Engineer: The target is the MmyB-like transcription regulator ligand binding domain-containing protein.

Its sequence is: MSDWRTYLQDQPSKALQEIGERDPALFAQVTNALTRLDGSSGEPVDEWGDLRNVVLAPGVTGELFVHPDADPPSVDVLRIVWLSLS

The starting minibinder is: RYEIVVINPPVDPEEFPRPGSVAYIAVRRRGDDYDLLGAVPVTPDVPDPREALLEEVPDVDDDDVGLAHLAENGNLIVMRPPPDAQ

Predicted starting complex, target first:
Amino acid sequence: MSDWRTYLQDQPSKALQEIGERDPALFAQVTNALTRLDGSSGEPVDEWGDLRNVVLAPGVTGELFVHPDADPPSVDVLRIVWLSLS
Amino acid sequence: RYEIVVINPPVDPEEFPRPGSVAYIAVRRRGDDYDLLGAVPVTPDVPDPREALLEEVPDVDDDDVGLAHLAENGNLIVMRPPPDAQ
Repeated sequence: MSDWRTYLQDQPSKALQEIGERDPALFAQVTNALTRLDGSSGEPVDEWGDLRNVVLAPGVTGELFVHPDADPPSVDVLRIVWLSLS
Repeated sequence: RYEIVVINPPVDPEEFPRPGSVAYIAVRRRGDDYDLLGAVPVTPDVPDPREALLEEVPDVDDDDVGLAHLAENGNLIVMRPPPDAQ
């Protein structure tokens, strides 16, 4: 667990609730990963390095915005994408 | 918006339905800790586990209900509204 706070916007909140209801094992994997997020998490995709892409679990990716200047520092999860393997 | 919160168990982890399972939980803040007031596991047998939890623990606010799992280290990892919501 990091000292950073992890917040979820509306879309990722609904996605994570759906995962929890349909696939509890995957919910555990995704939430475990979310507790470890910090300012070094994910692959930067913007010029200033604030917007990140991260793999949270097999078939689940997240889009993050990091706020190292917040008190306490925080990560905003902007989107969660749950990929199908069909 | 929601937050991912790690709650050190103020109660015996065996009170959570199963390690690694997912449940809606009701918690109450007690200083720097949380009390687990109730849990309803997400299973096919319970079509609306969140509502079932609210019926079992009627004095808890919607903001004190979260979707959670019990991590292997004994902590609850919870998706819930931030504790400073109005």

Analyst: Every structure and outcome here is a computational prediction, not a measurement.

Engineer: The first edit is E3Y. In the binder's first strand, E3 forms a salt bridge with target R5 and rests against Y7. Does the edit disrupt association?

Analyst: Yes, predicted association is severely disrupted, so the starting design remains our template. The mutant has no reliable placement on the target. Losing the negative charge beside target R5 may contribute.

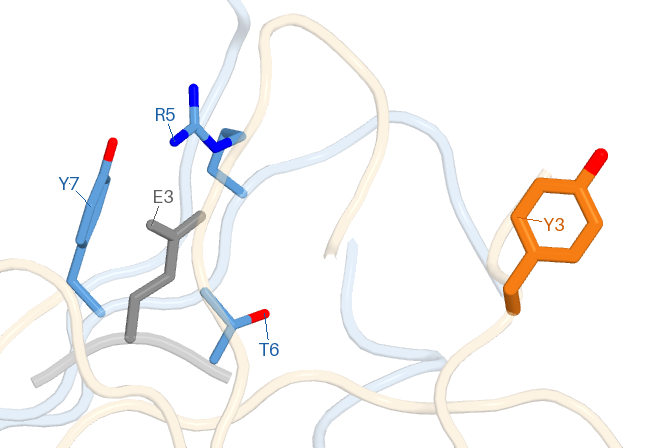
E3Y is overlaid on the earlier pose, with the old side chain gray, the new one orange, and target R5, T6 and Y7 blue. Only one of the repeated predictions is pictured each time, with dashes for its possible hydrogen bonds; a bond that most other predictions lack is treated as absent in the text.

Engineer: Binder M79, in the fifth strand, touches target L8, L16 and Q17. True or false: with M79Y, the binder no longer binds as well as the template.

Analyst: True, it is predicted to bind less well. Tyrosine hydrogen-bonds to the backbone of target S13 and reaches F27, but leaves L8, and binder E3 loses its salt bridge. Flexible methionine probably fits here better than a rigid ring.

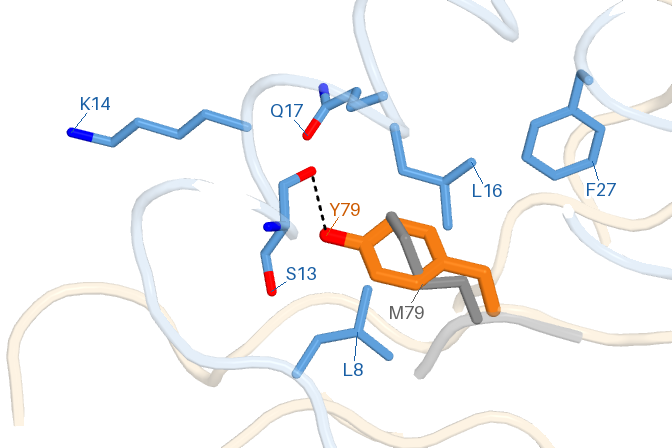
M79Y is shown with target L8, S13, L16, Q17 and F27.

Engineer: Next door, binder R80 has no steady target contact. Which way does R80S shift affinity?

Analyst: Sharply downward in the prediction, with no dependable bound arrangement. The contacts don't explain why.

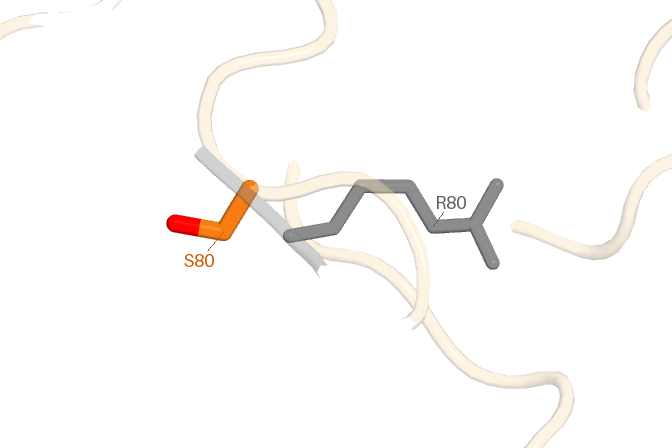
R80S is overlaid on the earlier pose, with no target residue nearby.

Engineer: In the fourth strand, binder H69 lies against target F27 and A28 and hydrogen-bonds to T31 and N32. True or false: H69V would outperform the template.

Analyst: True, it is predicted to bind better, and it becomes the template. Valine keeps the F27 and A28 contacts without the hydrogen bonds, while binder R1 gains a salt bridge to target D76. A compact nonpolar side chain may suit this hydrophobic patch better than histidine, which must shed water to bind.

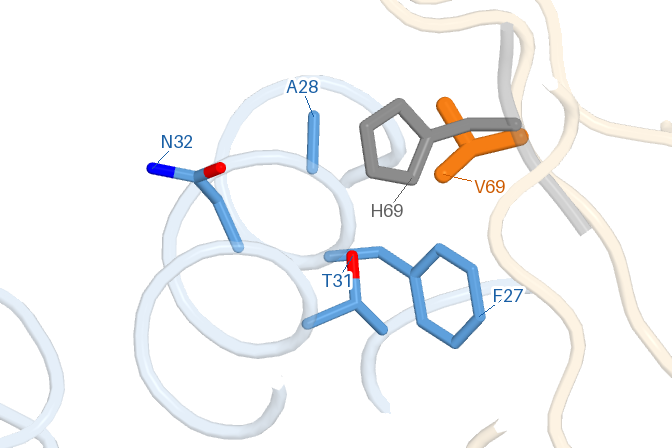
H69V is shown with target F27, A28, T31 and N32.

Engineer: Binder L67, on the same strand, touches target Q17, G20 and F27. Does L67W hurt binding?

Analyst: Yes, it hurts predicted binding badly. Tryptophan only grazes Q17, and binder Y24 and V42 both lose hold of target E21. The ring is probably too large to sit against these helices.

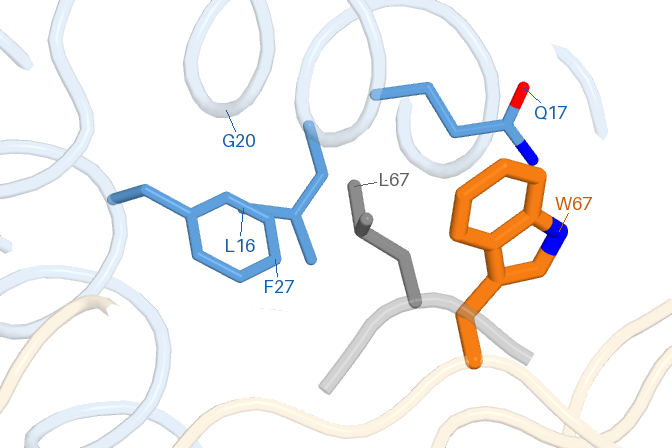
L67W is shown with target L16, Q17, G20 and F27.

Engineer: Binder Y2 pairs its backbone with target L8, contacts L8 and S13, and hydrogen-bonds to Q17. Does Y2I enhance binding?

Analyst: No, it greatly reduces predicted binding, and no convincing pose emerges. Isoleucine could still pair backbones, so tyrosine's reach and hydroxyl likely matter.

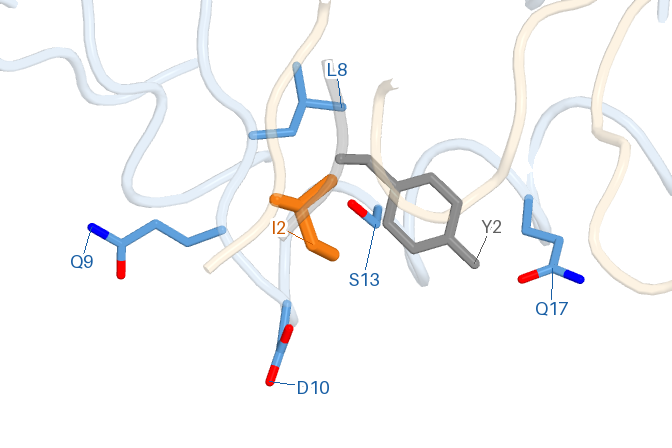
Y2I is overlaid on the earlier pose beside target L8, S13 and Q17.

Engineer: In the second strand, binder Y24 touches target E21 and hydrogen-bonds to it. Does Y24F disrupt association?

Analyst: Yes, modelled association is strongly disrupted. Phenylalanine hardly reaches E21. Binder V6 gains contact with target T35, but binder R1 loses its salt bridge and L67 leaves target Q17. Only a hydroxyl is removed, which suggests that its hydrogen bond is an anchor.

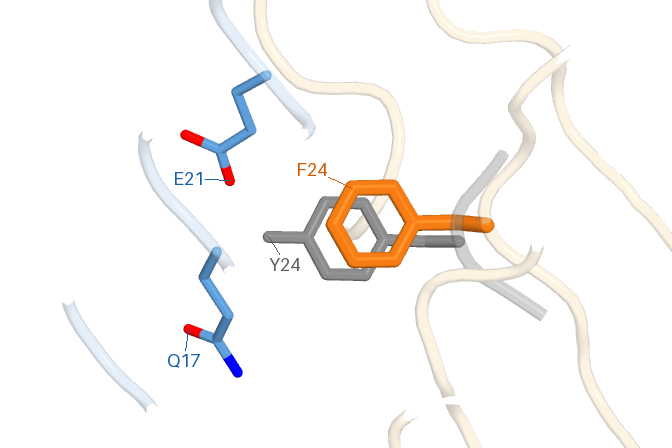
Y24F is shown with target Q17 and E21.

Engineer: Binder P82 sits in a loop with no lasting target contact. True or false: P82A binds less well than the template.

Analyst: False, it is predicted to bind better, and the template now carries both H69V and P82A. Alanine settles against target Y7, although the salt bridge from binder R1 to target D76 goes. Removing proline's constraint may let the loop approach the aromatic ring.

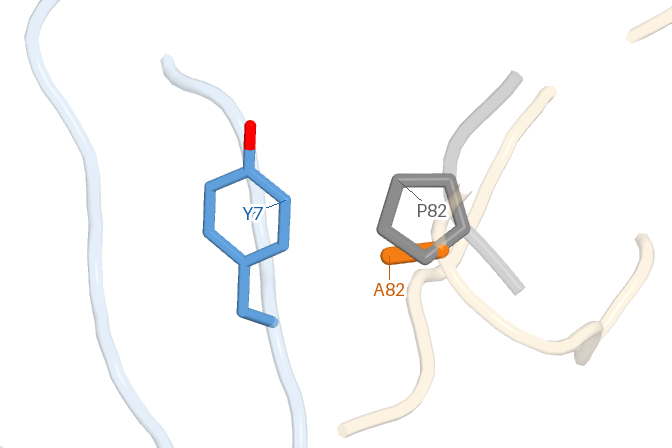
P82A is shown with target Y7.

Engineer: Further along that loop, binder D84 just brushes target Y7. Which way does D84Y move affinity?

Analyst: Neither way. Predicted affinity is about the same, so the template stays. The tyrosine finds no stable partner on the target.

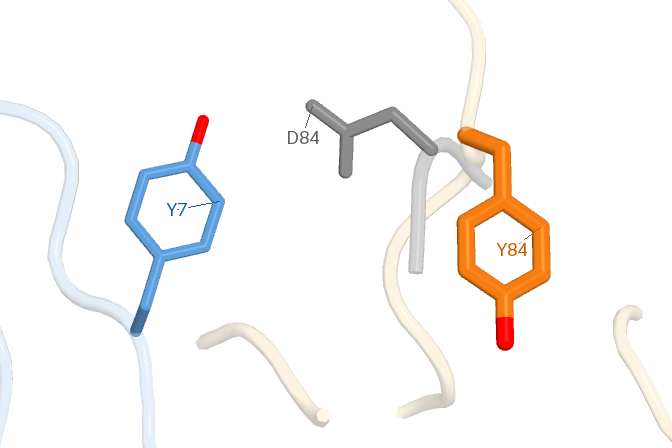
D84Y is shown with target Y7.

Engineer: Binder T43 is a loop residue without a steady target contact. True or false: T43S would beat the template.

Analyst: False, the two are predicted to roughly tie, and the edit isn't kept. Serine doesn't engage the target either.

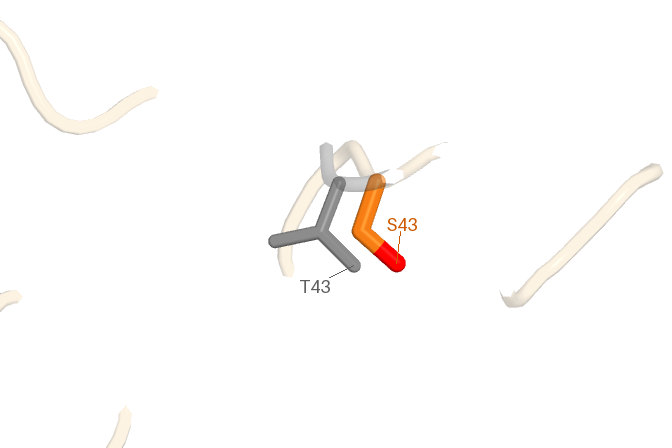
T43S is shown with no target residue nearby.

Engineer: Binder R18, also in a loop, has no regular partner on the target. Does reversing its charge with R18E hurt binding?

Analyst: No, computed binding is essentially unchanged, and the template stands. Glutamate also stays off the interface, probably making charge unimportant here.

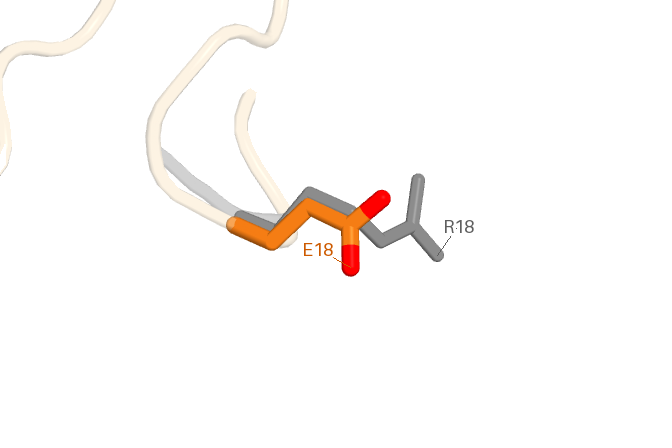
R18E is shown with no target residue in range.

Engineer: In the second strand, binder V22 sits against target P24 and F27. Does V22N enhance binding?

Analyst: No, it reduces predicted binding. Asparagine keeps P24 and hydrogen-bonds to the backbone of target G20, but loses F27. Binder L67 and M79 also let go of target Q17 and S13, respectively. The new bond apparently cannot repay the lost packing.

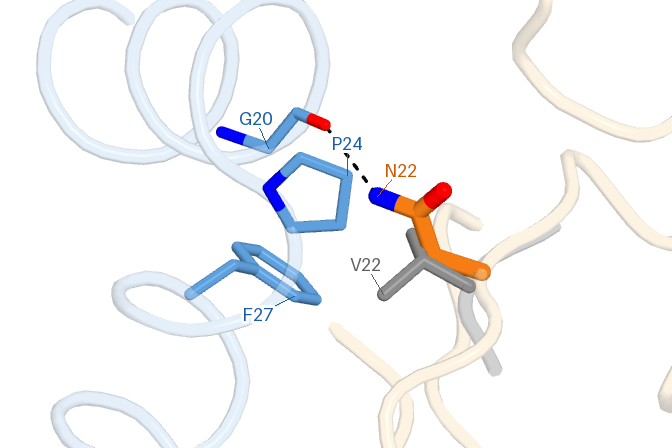
V22N is shown with target G20, P24 and F27.

Engineer: In this template, binder L67 contacts target Q17 and F27. Does L67M disrupt association?

Analyst: Yes, predicted association weakens. Methionine keeps both contacts and adds target G20, and binder V6 and V22 gain contacts too, but binder Y24 no longer packs against target E21. Tryptophan also disturbs that pair, so leucine's shape may help its neighbours stay seated.

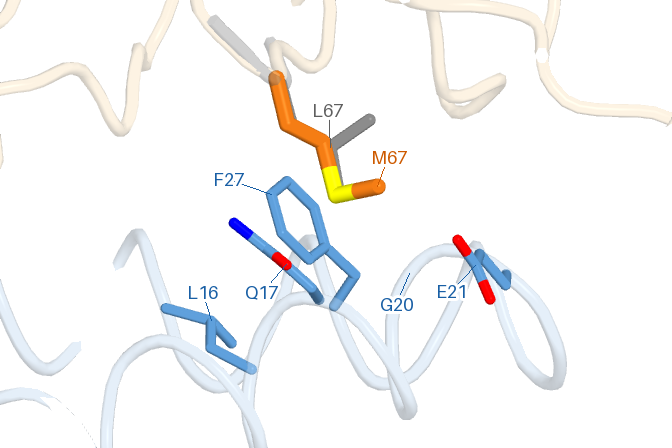
L67M is shown with target Q17, G20, E21 and F27.

Engineer: The binder's own G20, in the second strand, skims target P24 and A28. True or false: with G20I, binding falls short of the template's.

Analyst: True, it is expected to bind less well. Isoleucine makes no steady target contact, though binder V6 gains target T35 and binder V22 gains target G20. The contacts don't account for the drop; perhaps the backbone here favors glycine.

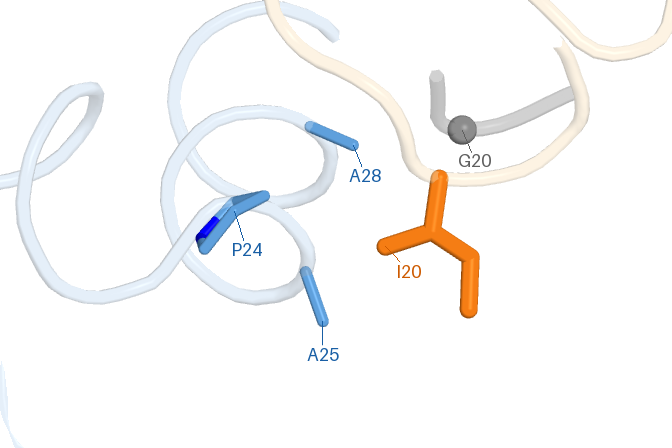
Binder G20I is shown with target P24, A25 and A28.

Engineer: In the first strand, binder I4 pairs its backbone with target T6 and nestles against T6, L8 and L34. Predict which way I4H shifts affinity.

Analyst: Downward, with a large predicted drop. The binder adopts a different pose, with histidine against target Q17. A polar ring probably cannot replace isoleucine against those leucines, undoing the strand pairing.

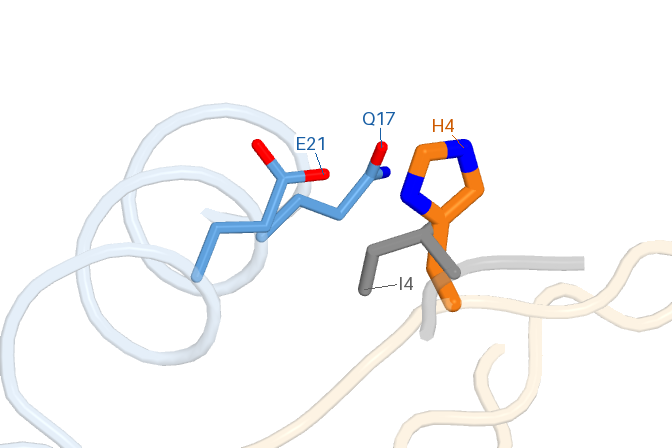
I4H is shown near target Q17 and E21, with the old binder overlaid on the new pose.

Engineer: Binder Y24 now hydrogen-bonds to both target Q17 and E21, and leans on E21. True or false: Y24H would outperform the template.

Analyst: False, it is predicted to underperform. Histidine makes neither bond and scarcely meets E21. Although it can donate a hydrogen bond, it is likely too short to stand in for tyrosine.

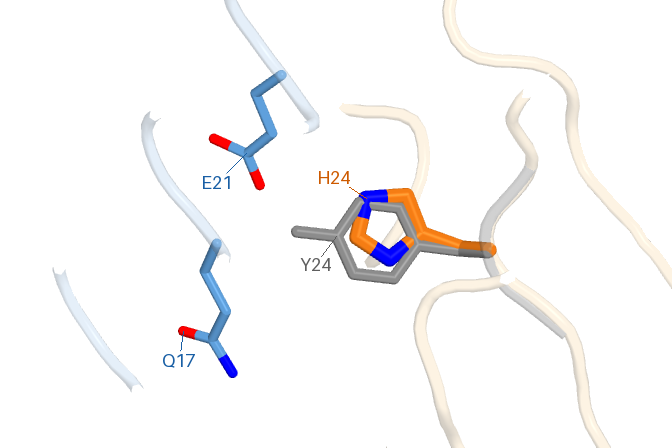
Y24H is shown with target Q17 and E21.

Engineer: Back at binder G20, with its faint contact with target P24 and A28, does G20L hurt binding?

Analyst: Yes, predicted binding suffers greatly. Leucine finds no lasting target contact, though binder V22 picks up target G20. As with isoleucine, the contacts leave this unexplained, and bulk may strain the binder's local structure.

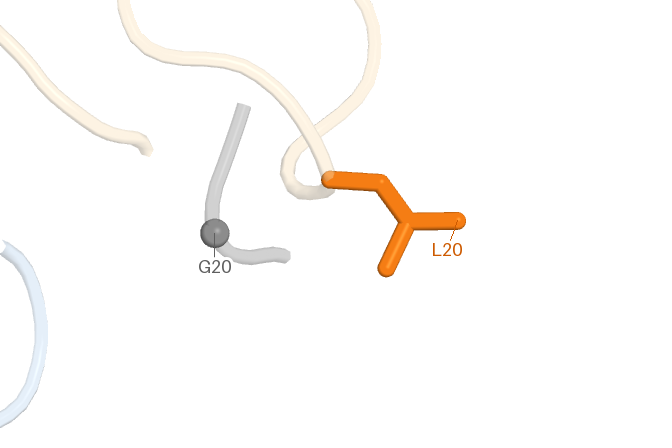
Binder G20L is shown with the old binder overlaid on the new pose and no target residue nearby.

Engineer: Which design is best overall?

Analyst: The template with H69V and P82A, which has a confidently modelled interface and is predicted to bind far better than the start.

Its sequence is: RYEIVVINPPVDPEEFPRPGSVAYIAVRRRGDDYDLLGAVPVTPDVPDPREALLEEVPDVDDDDVGLAVLAENGNLIVMRPAPDAQ

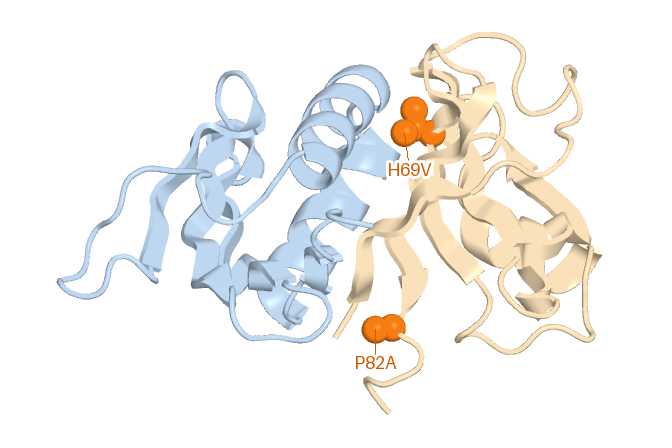
The final complex shows the target in pale blue and the binder in pale orange, with the changed side chains as orange spheres.

Engineer: What does this target want from a binder?

Analyst: The predictions favor a first strand that pairs with target T6 and L8, carrying tyrosine at binder position 2, glutamate at 3 and hydrophobic isoleucine at 4. A small alanine at binder position 82 adds contact with target Y7.

Against the target's helices, they favor closely fitting nonpolar side chains: binder V22, L67 and V69 around target F27, and flexible binder M79 against target L8 and L16. Binder I77 touches target T31 and T35, but no mutant tests it. The main polar anchor appears to be binder Y24, whose hydroxyl can reach target Q17 and E21.

They disfavor large rings at binder positions 67 and 79, methionine at 67, polar replacements at 4 and 22, and bulk at 20. They also favor keeping binder R80, despite its lack of steady contact, while the loop edits at 18, 43 and 84 change little. An added hydrogen bond does not improve predicted binding here when it comes at the cost of nonpolar fit.